User: How does this minibinder sit on its target, a 1,4-alpha-glucan branching enzyme from Flavobacteriaceae?

Starting design: SNEYFDPEFGGLFEVDIDEDYSPEVARRIAERVKRALERLYPNYSVELFRESPHFYVVKLRRR

Target: MNSDELKTTDNHTTIKNWVEARDGVPAMTEGIANTSMAGKMLRINFHNNKENLSNISWDVFFEIFDENNFQLLYDDRTIDGKKSNYYQFVKKGDL

Backbone model:
Amino acid sequence: MNSDELKTTDNHTTIKNWVEARDGVPAMTEGIANTSMAGKMLRINFHNNKENLSNISWDVFFEIFDENNFQLLYDDRTIDGKKSNYYQFVKKGDL
Amino acid sequence: SNEYFDPEFGGLFEVDIDEDYSPEVARRIAERVKRALERLYPNYSVELFRESPHFYVVKLRRR
Repeated sequence: MNSDELKTTDNHTTIKNWVEARDGVPAMTEGIANTSMAGKMLRINFHNNKENLSNISWDVFFEIFDENNFQLLYDDRTIDGKKSNYYQFVKKGDL
Repeated sequence: SNEYFDPEFGGLFEVDIDEDYSPEVARRIAERVKRALERLYPNYSVELFRESPHFYVVKLRRR
């Protein structure tokens, strides 16, 4: 029960809840290449980023997320009980 | 550097941990990343390298 391992998910509600609990919003970097690069532009804005970010809707975020076959690798809890902002987009690697 | 991780592309994954955490907490987070990647990519070996107390690199190699 108290496993503090990193989690993965592609569930939209889970991702939205995790992000919003940390005061985050879905975003993209600037420098829009329009099409096949959208997956590389996807971000979550926790308001500490060095990059120029443009906030987007969750609908746009999940469209790009799903098109790129992503999962979110995320830290849901730590042993200290502090909420972590650690995340990474990863390609699904089912073999 | 990659903005997302794909083991077919490069096999190298940076883990940059908030300096507000102690070095011991940072190490534990990095070790959790290593274990998560081992689970996600069972055909890869995963090596974890500490570059500084809050910056790690994970390297995946196909077995």

Reply: The binder's Phe5 pairs its backbone with target Phe89 and Lys91, while its Tyr4 nestles among target Gly39, Lys40, Phe70, Phe89 and Lys91. Its first strand meets target Tyr86 and Gln88, and its helix runs along target Asp4 to Thr8. All structures and outcomes here are computed, not measured.

User: Binder Arg32 hydrogen-bonds to target Asp4 and, like Ala36, touches target Leu6. Does R32Q+A36Y improve binding, or is it a liability?

Reply: It's a predicted liability. No reliable pose emerges, and neither helix substitution can be singled out.

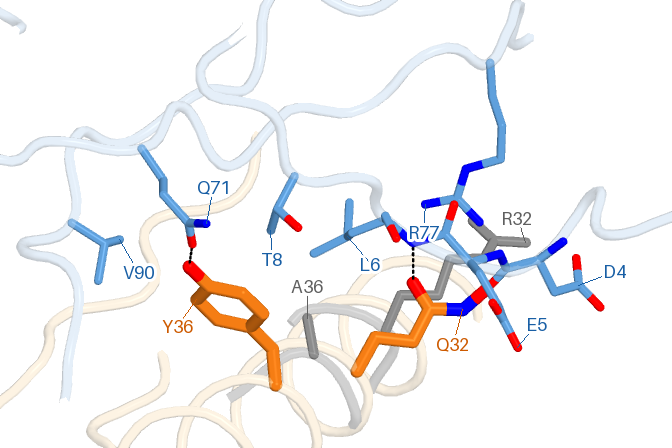
R32Q+A36Y near target Asp4, Leu6 and Thr8, with old side chains gray, new ones orange and target residues blue. Only one of the repeated predictions is pictured each time, with dashes for its possible hydrogen bonds; a bond that most other predictions lack is treated as absent in the text.

User: Binder Val15 rests against target Tyr86. Any binding benefit from V15L?

Reply: None; it's modelled as a liability. The pose is uncertain, but leucine may suit this strand less well than compact, beta-branched valine.

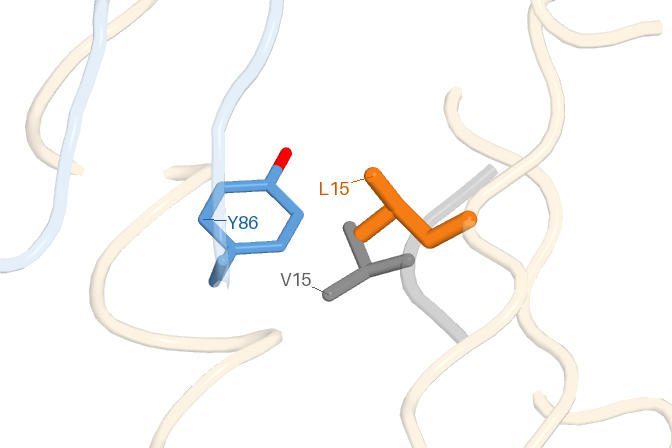
V15L beside target Tyr86.

User: Is the A36E variant, changing the alanine against target Leu6, a stronger binder?

Reply: No, it's predicted to be weaker. Its placement is unresolved; a larger, charged side chain probably fits poorly against leucine.

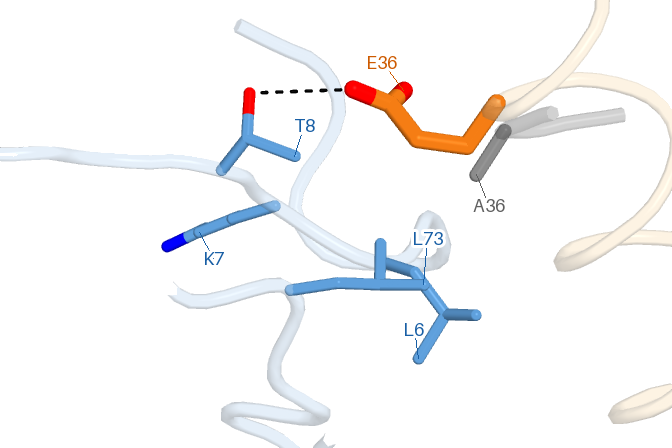
A36E near target Leu6, Thr8 and Leu73.

User: Binder Leu40, on the helix, touches target Thr8. Does L40R help or hurt?

Reply: It hurts predicted binding. There is no dependable pose, though arginine may spoil a largely nonpolar contact.

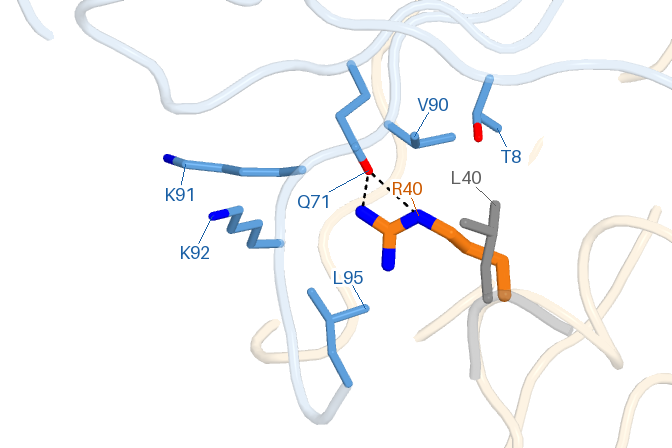
L40R near target Thr8, Gln71 and Val90.

User: In the binder's loops, Glu3's backbone hydrogen-bonds to target Gln88, and Tyr41 bonds to target Lys91's backbone. Any benefit from E3R+Y41P?

Reply: None. It's a large computed liability, with no trustworthy pose. Proline cannot reproduce tyrosine's hydrogen bond, but the charge reversal could also matter.

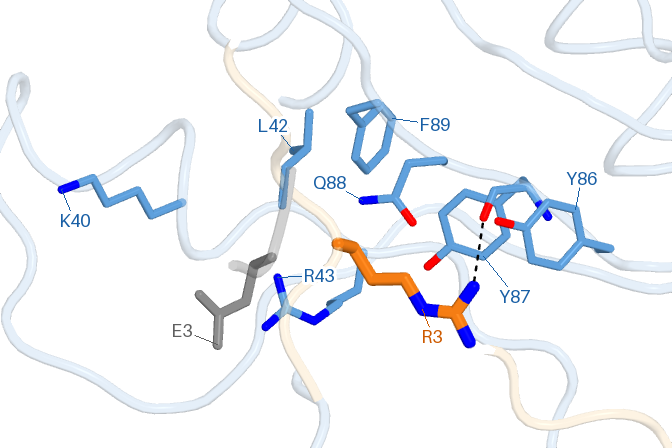
E3R near target Lys40, Arg43 and Gln88.

User: Binder Arg28, on the helix, has no lasting target contact. Is R28D a stronger binder?

Reply: Yes, far stronger in the prediction, and it becomes the incumbent, the design to build on and beat. Asp28 meets target Ile79, binder Ile17 reaches target Tyr86, and binder Tyr21 engages target Thr78 and Asn85. The shorter side chain may let this end settle closer.

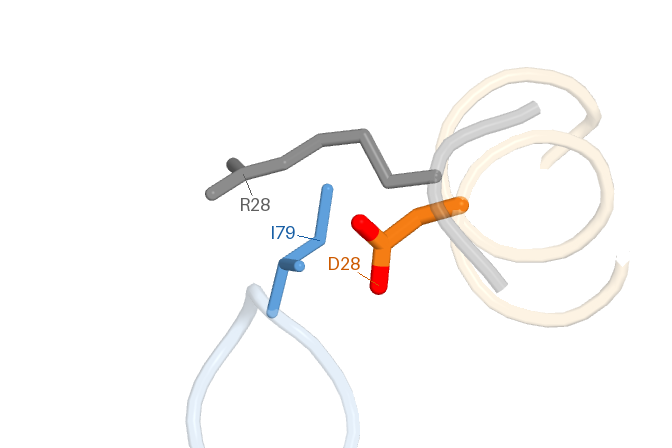
R28D beside target Ile79.

User: Binder Asp6 touches target Lys91, and Arg32 now also forms a salt bridge with target Asp75. Does D6L+R32W improve binding, or is it a liability?

Reply: It's a severe predicted liability. The pose is unreliable; losing the bridge is a plausible cause, though Leu6 in the binder may contribute.

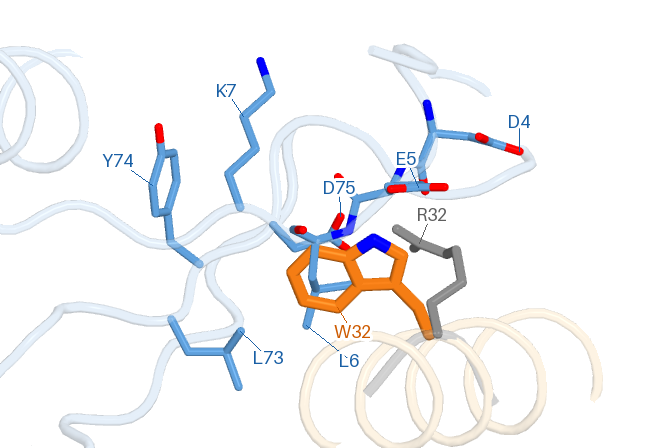
R32W laid onto the incumbent's pose, near target Asp4, Leu6 and Asp75.

User: Any benefit from R32S+P42H, replacing that arginine and a loop proline with no steady partner?

Reply: None; predicted binding is far worse. Ser32 still touches target Asp4 and Leu6 but loses the bridge, and His42 finds no partner. Binder Ile17 and Tyr21 also lose contacts, so the bridge may help seat the binder.

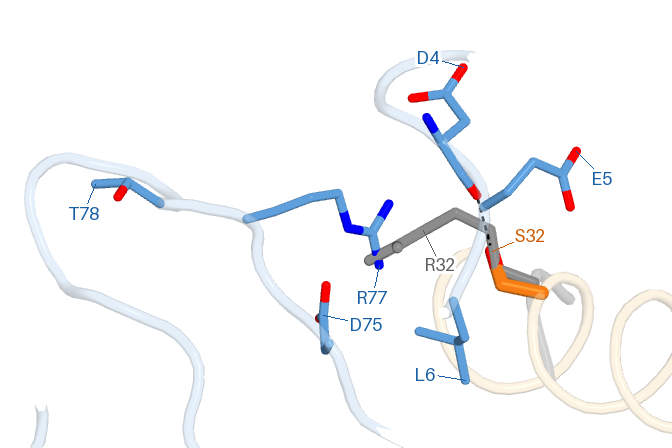
R32S near target Asp4, Leu6 and Asp75.

User: Binder Asp18 only grazes target Lys50. Is D18P stronger?

Reply: No, it's expected to bind about as well, so the incumbent stays. Pro18 makes no persistent contact, suggesting this loop position contributes little here.

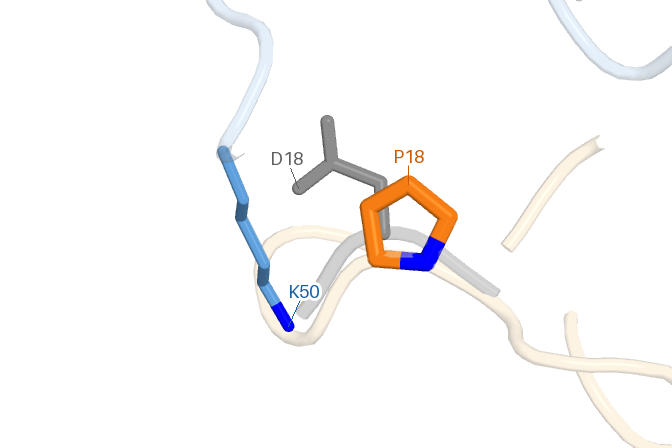
D18P near target Lys50.

User: Binder Phe9 sits in a loop without a regular target partner. Does F9E improve binding or harm it?

Reply: It improves predicted binding and is carried forward. Glu9 has no partner either, while binder Phe13 gains target Leu73 and binder Leu40 trades target Thr8 for Val90. These contacts don't clearly explain the gain.

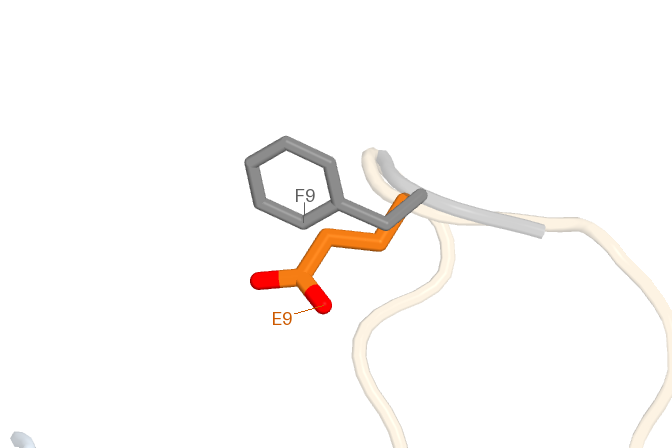
F9E, with no target residue close enough to draw.

User: Binder Phe5 pairs with the target's strand, and Glu8 lies near the like-charged target Asp94. Any benefit from F5L+E8R?

Reply: Yes, a predicted benefit, making this the incumbent. Leu5 keeps the pairing and adds packing against target Gln88, while Arg8 and neighbouring Pro7 lie against target Leu95. Relief of charge repulsion probably helps, though this variant cannot separate the substitutions.

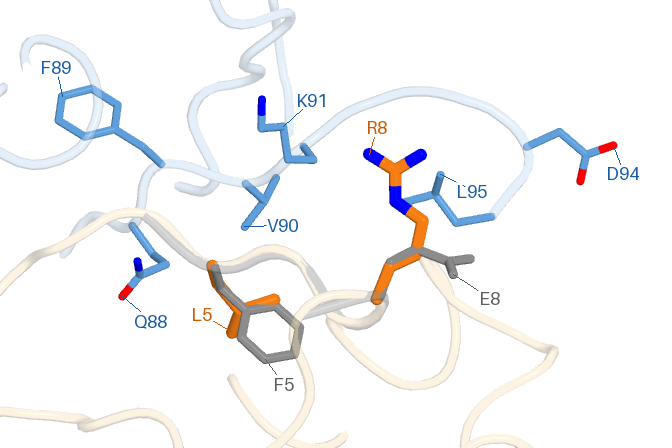
F5L+E8R near target Gln88, Phe89, Asp94 and Leu95.

User: Binder Asn2 touches target Tyr87 and hydrogen-bonds to its backbone. Is N2Q stronger?

Reply: No, modelled binding is about equal, and it isn't kept. Gln2 retains the packing without the hydrogen bond, suggesting that bond is dispensable.

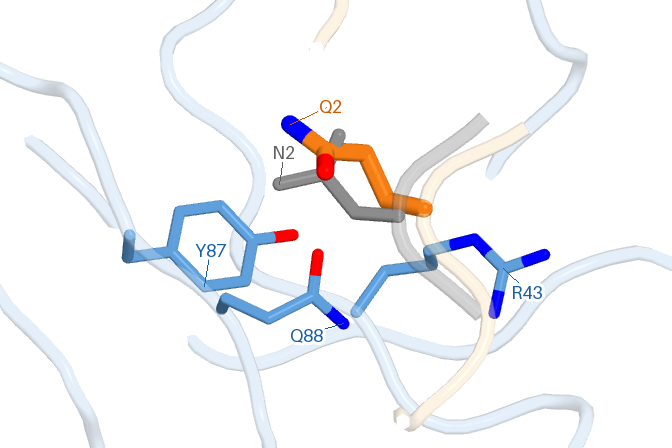
N2Q near target Arg43, Tyr87 and Gln88.

User: Binder Arg8 contacts target Leu95, and Val33, on the helix, contacts target Tyr86. Does R8W+V33E improve binding, or is it a liability?

Reply: It's a major predicted liability. Trp8 loses its contact. Glu33 hydrogen-bonds to target Tyr86 and Gln88, but the binder shifts, and its Asn2 and Glu3 lose hydrogen bonds. Burying a carboxylate may cost more than the new bonds repay.

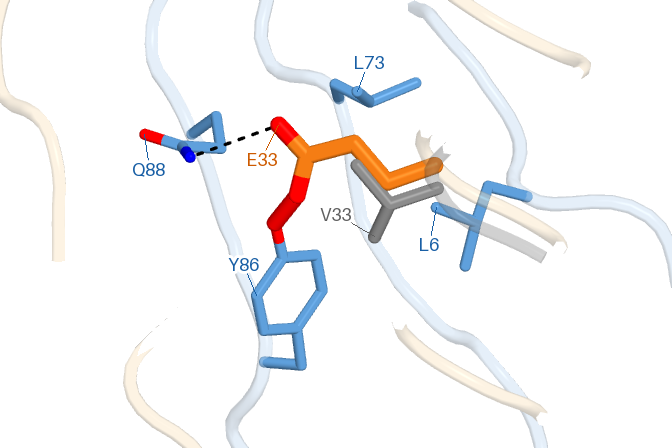
V33E among target Leu6, Leu73, Tyr86 and Gln88.

User: Any benefit from R8D alone, replacing the arginine against target Leu95?

Reply: None. It's a computed liability. Asp8 sits near target Asp94, and binder Pro7 and Asn43 let go of target Leu95. Repulsion likely loosens the hold on the target's tail.

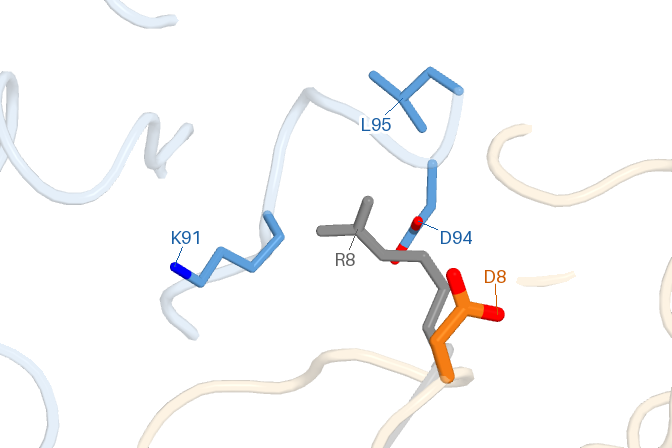
R8D near target Lys91, Asp94 and Leu95.

User: Binder Glu3 touches target Lys40 and Gln88. Is E3S+R8D, which also removes that arginine, stronger?

Reply: No, weaker by prediction. Ser3 preserves both contacts, but Asp8 has none, and binder Asn2 leaves target Tyr87. Given its effect alone, R8D could account for the loss.

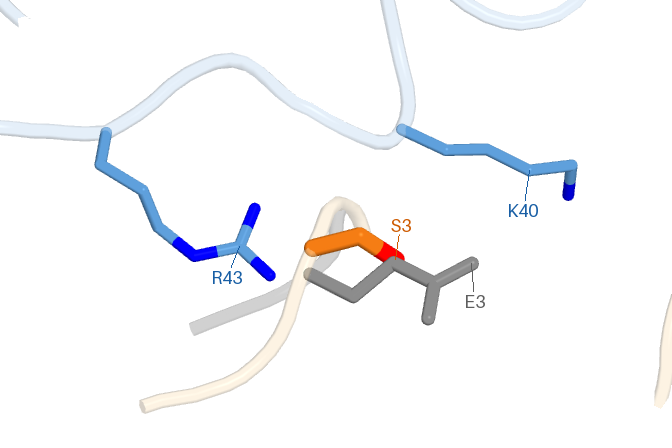
E3S near target Lys40 and Arg43.

User: Binder Ile17 now just brushes target Tyr86. Does I17V help or hurt?

Reply: Neither; it's predicted to be neutral and isn't adopted. Val17 skims target Lys50, which gains a salt bridge with binder Asp16, while other contacts lapse. The changes around this loop may cancel.

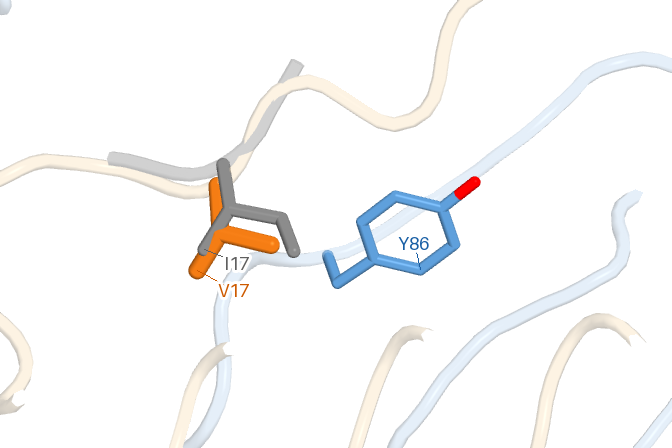
I17V beside target Tyr86.

User: Binder Ala36 lightly contacts target Leu6 and Leu73. Any benefit from A36F?

Reply: None; it's a large predicted liability. The ring presses against target Leu6, Thr8, Leu73 and Leu95, but binder Leu5 loses its backbone bond to target Lys91. Bulk here seems to pry at the strand pairing.

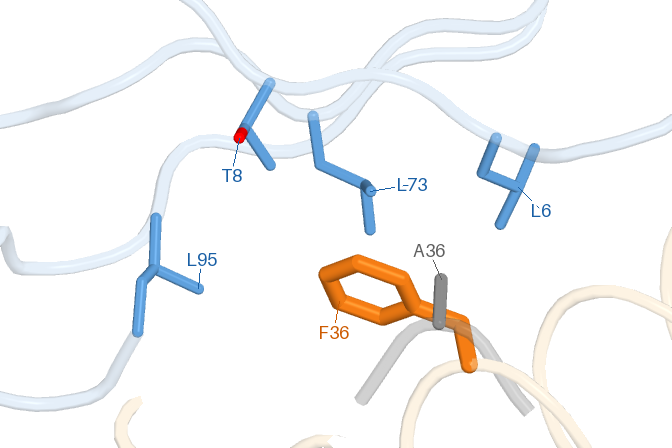
A36F among target Leu6, Thr8, Leu73 and Leu95.

User: Is R8K+R32Y stronger, replacing the arginines that meet target Leu95 and Asp75?

Reply: No, it's modelled as far weaker. Lys8 forms a salt bridge with target Asp94. Tyr32 lies against target Glu5, Leu6 and Arg77 but forfeits the bonds to Asp4 and Asp75, which is the likelier cause.

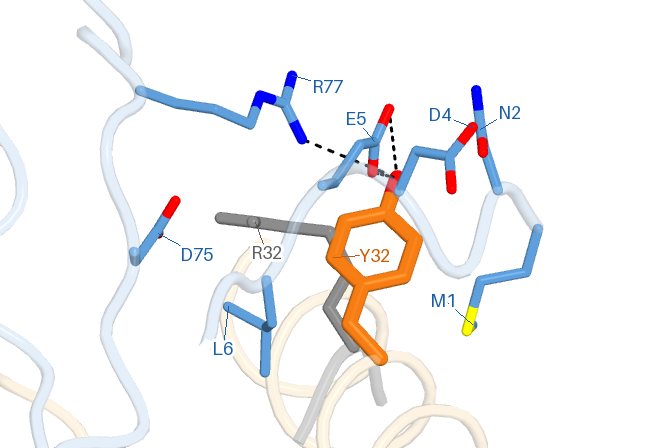
R32Y near target Asp4, Leu6, Asp75 and Arg77.

User: Binder Leu5 touches target Gln88, and Arg8 touches target Leu95. Does L5Y+R8D improve binding, or is it a liability?

Reply: It's a predicted liability. Tyr5 keeps the backbone pairing without that packing, and Asp8 has no stable contact. R8D may again suffice, leaving tyrosine's own effect unclear.

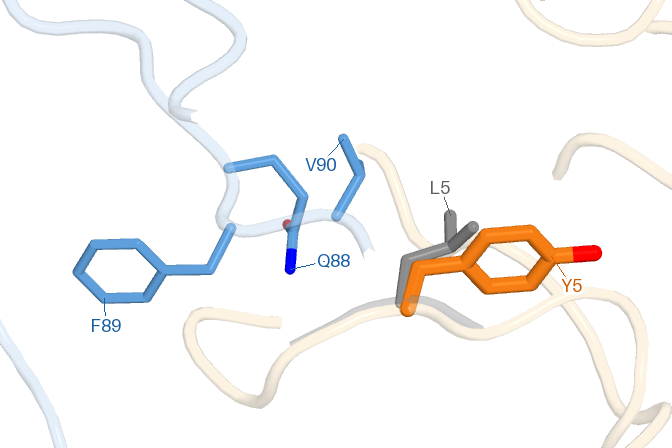
L5Y near target Gln88, Phe89 and Val90.

User: Which design comes out best?

Reply: The one carrying F5L+E8R+F9E+R28D. It has a confidently modelled interface and is predicted to bind far better than the start.

Final design: SNEYLDPREGGLFEVDIDEDYSPEVARDIAERVKRALERLYPNYSVELFRESPHFYVVKLRRR

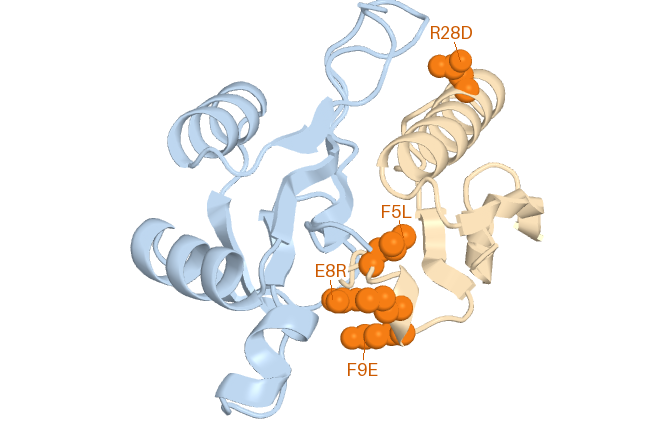
The whole final complex, target pale blue and binder pale orange, with side chains that differ from the start as orange spheres.

User: What does this target want from a binder?

Reply: The predictions favor a loop that pairs with target Phe89 and Lys91 through binder position 5, with Tyr4 packed alongside. They favor arginine over aspartate at binder position 8, beside target Asp94 and Leu95, and glutamate at 9, for unclear reasons.

On the helix, they favor a short aspartate at 28, a small alanine at 36 and a nonpolar leucine at 40. Valines at 15 and 33 suit target Tyr86, and Arg32 reaches both target Asp4 and Asp75, although the evidence for 32 and 33 comes only from paired substitutions.

Binder positions 2, 17 and 18 appear tolerant. The predictions argue against bulk or negative charge at 36, arginine at 40, and new contacts gained at the expense of the backbone pairing.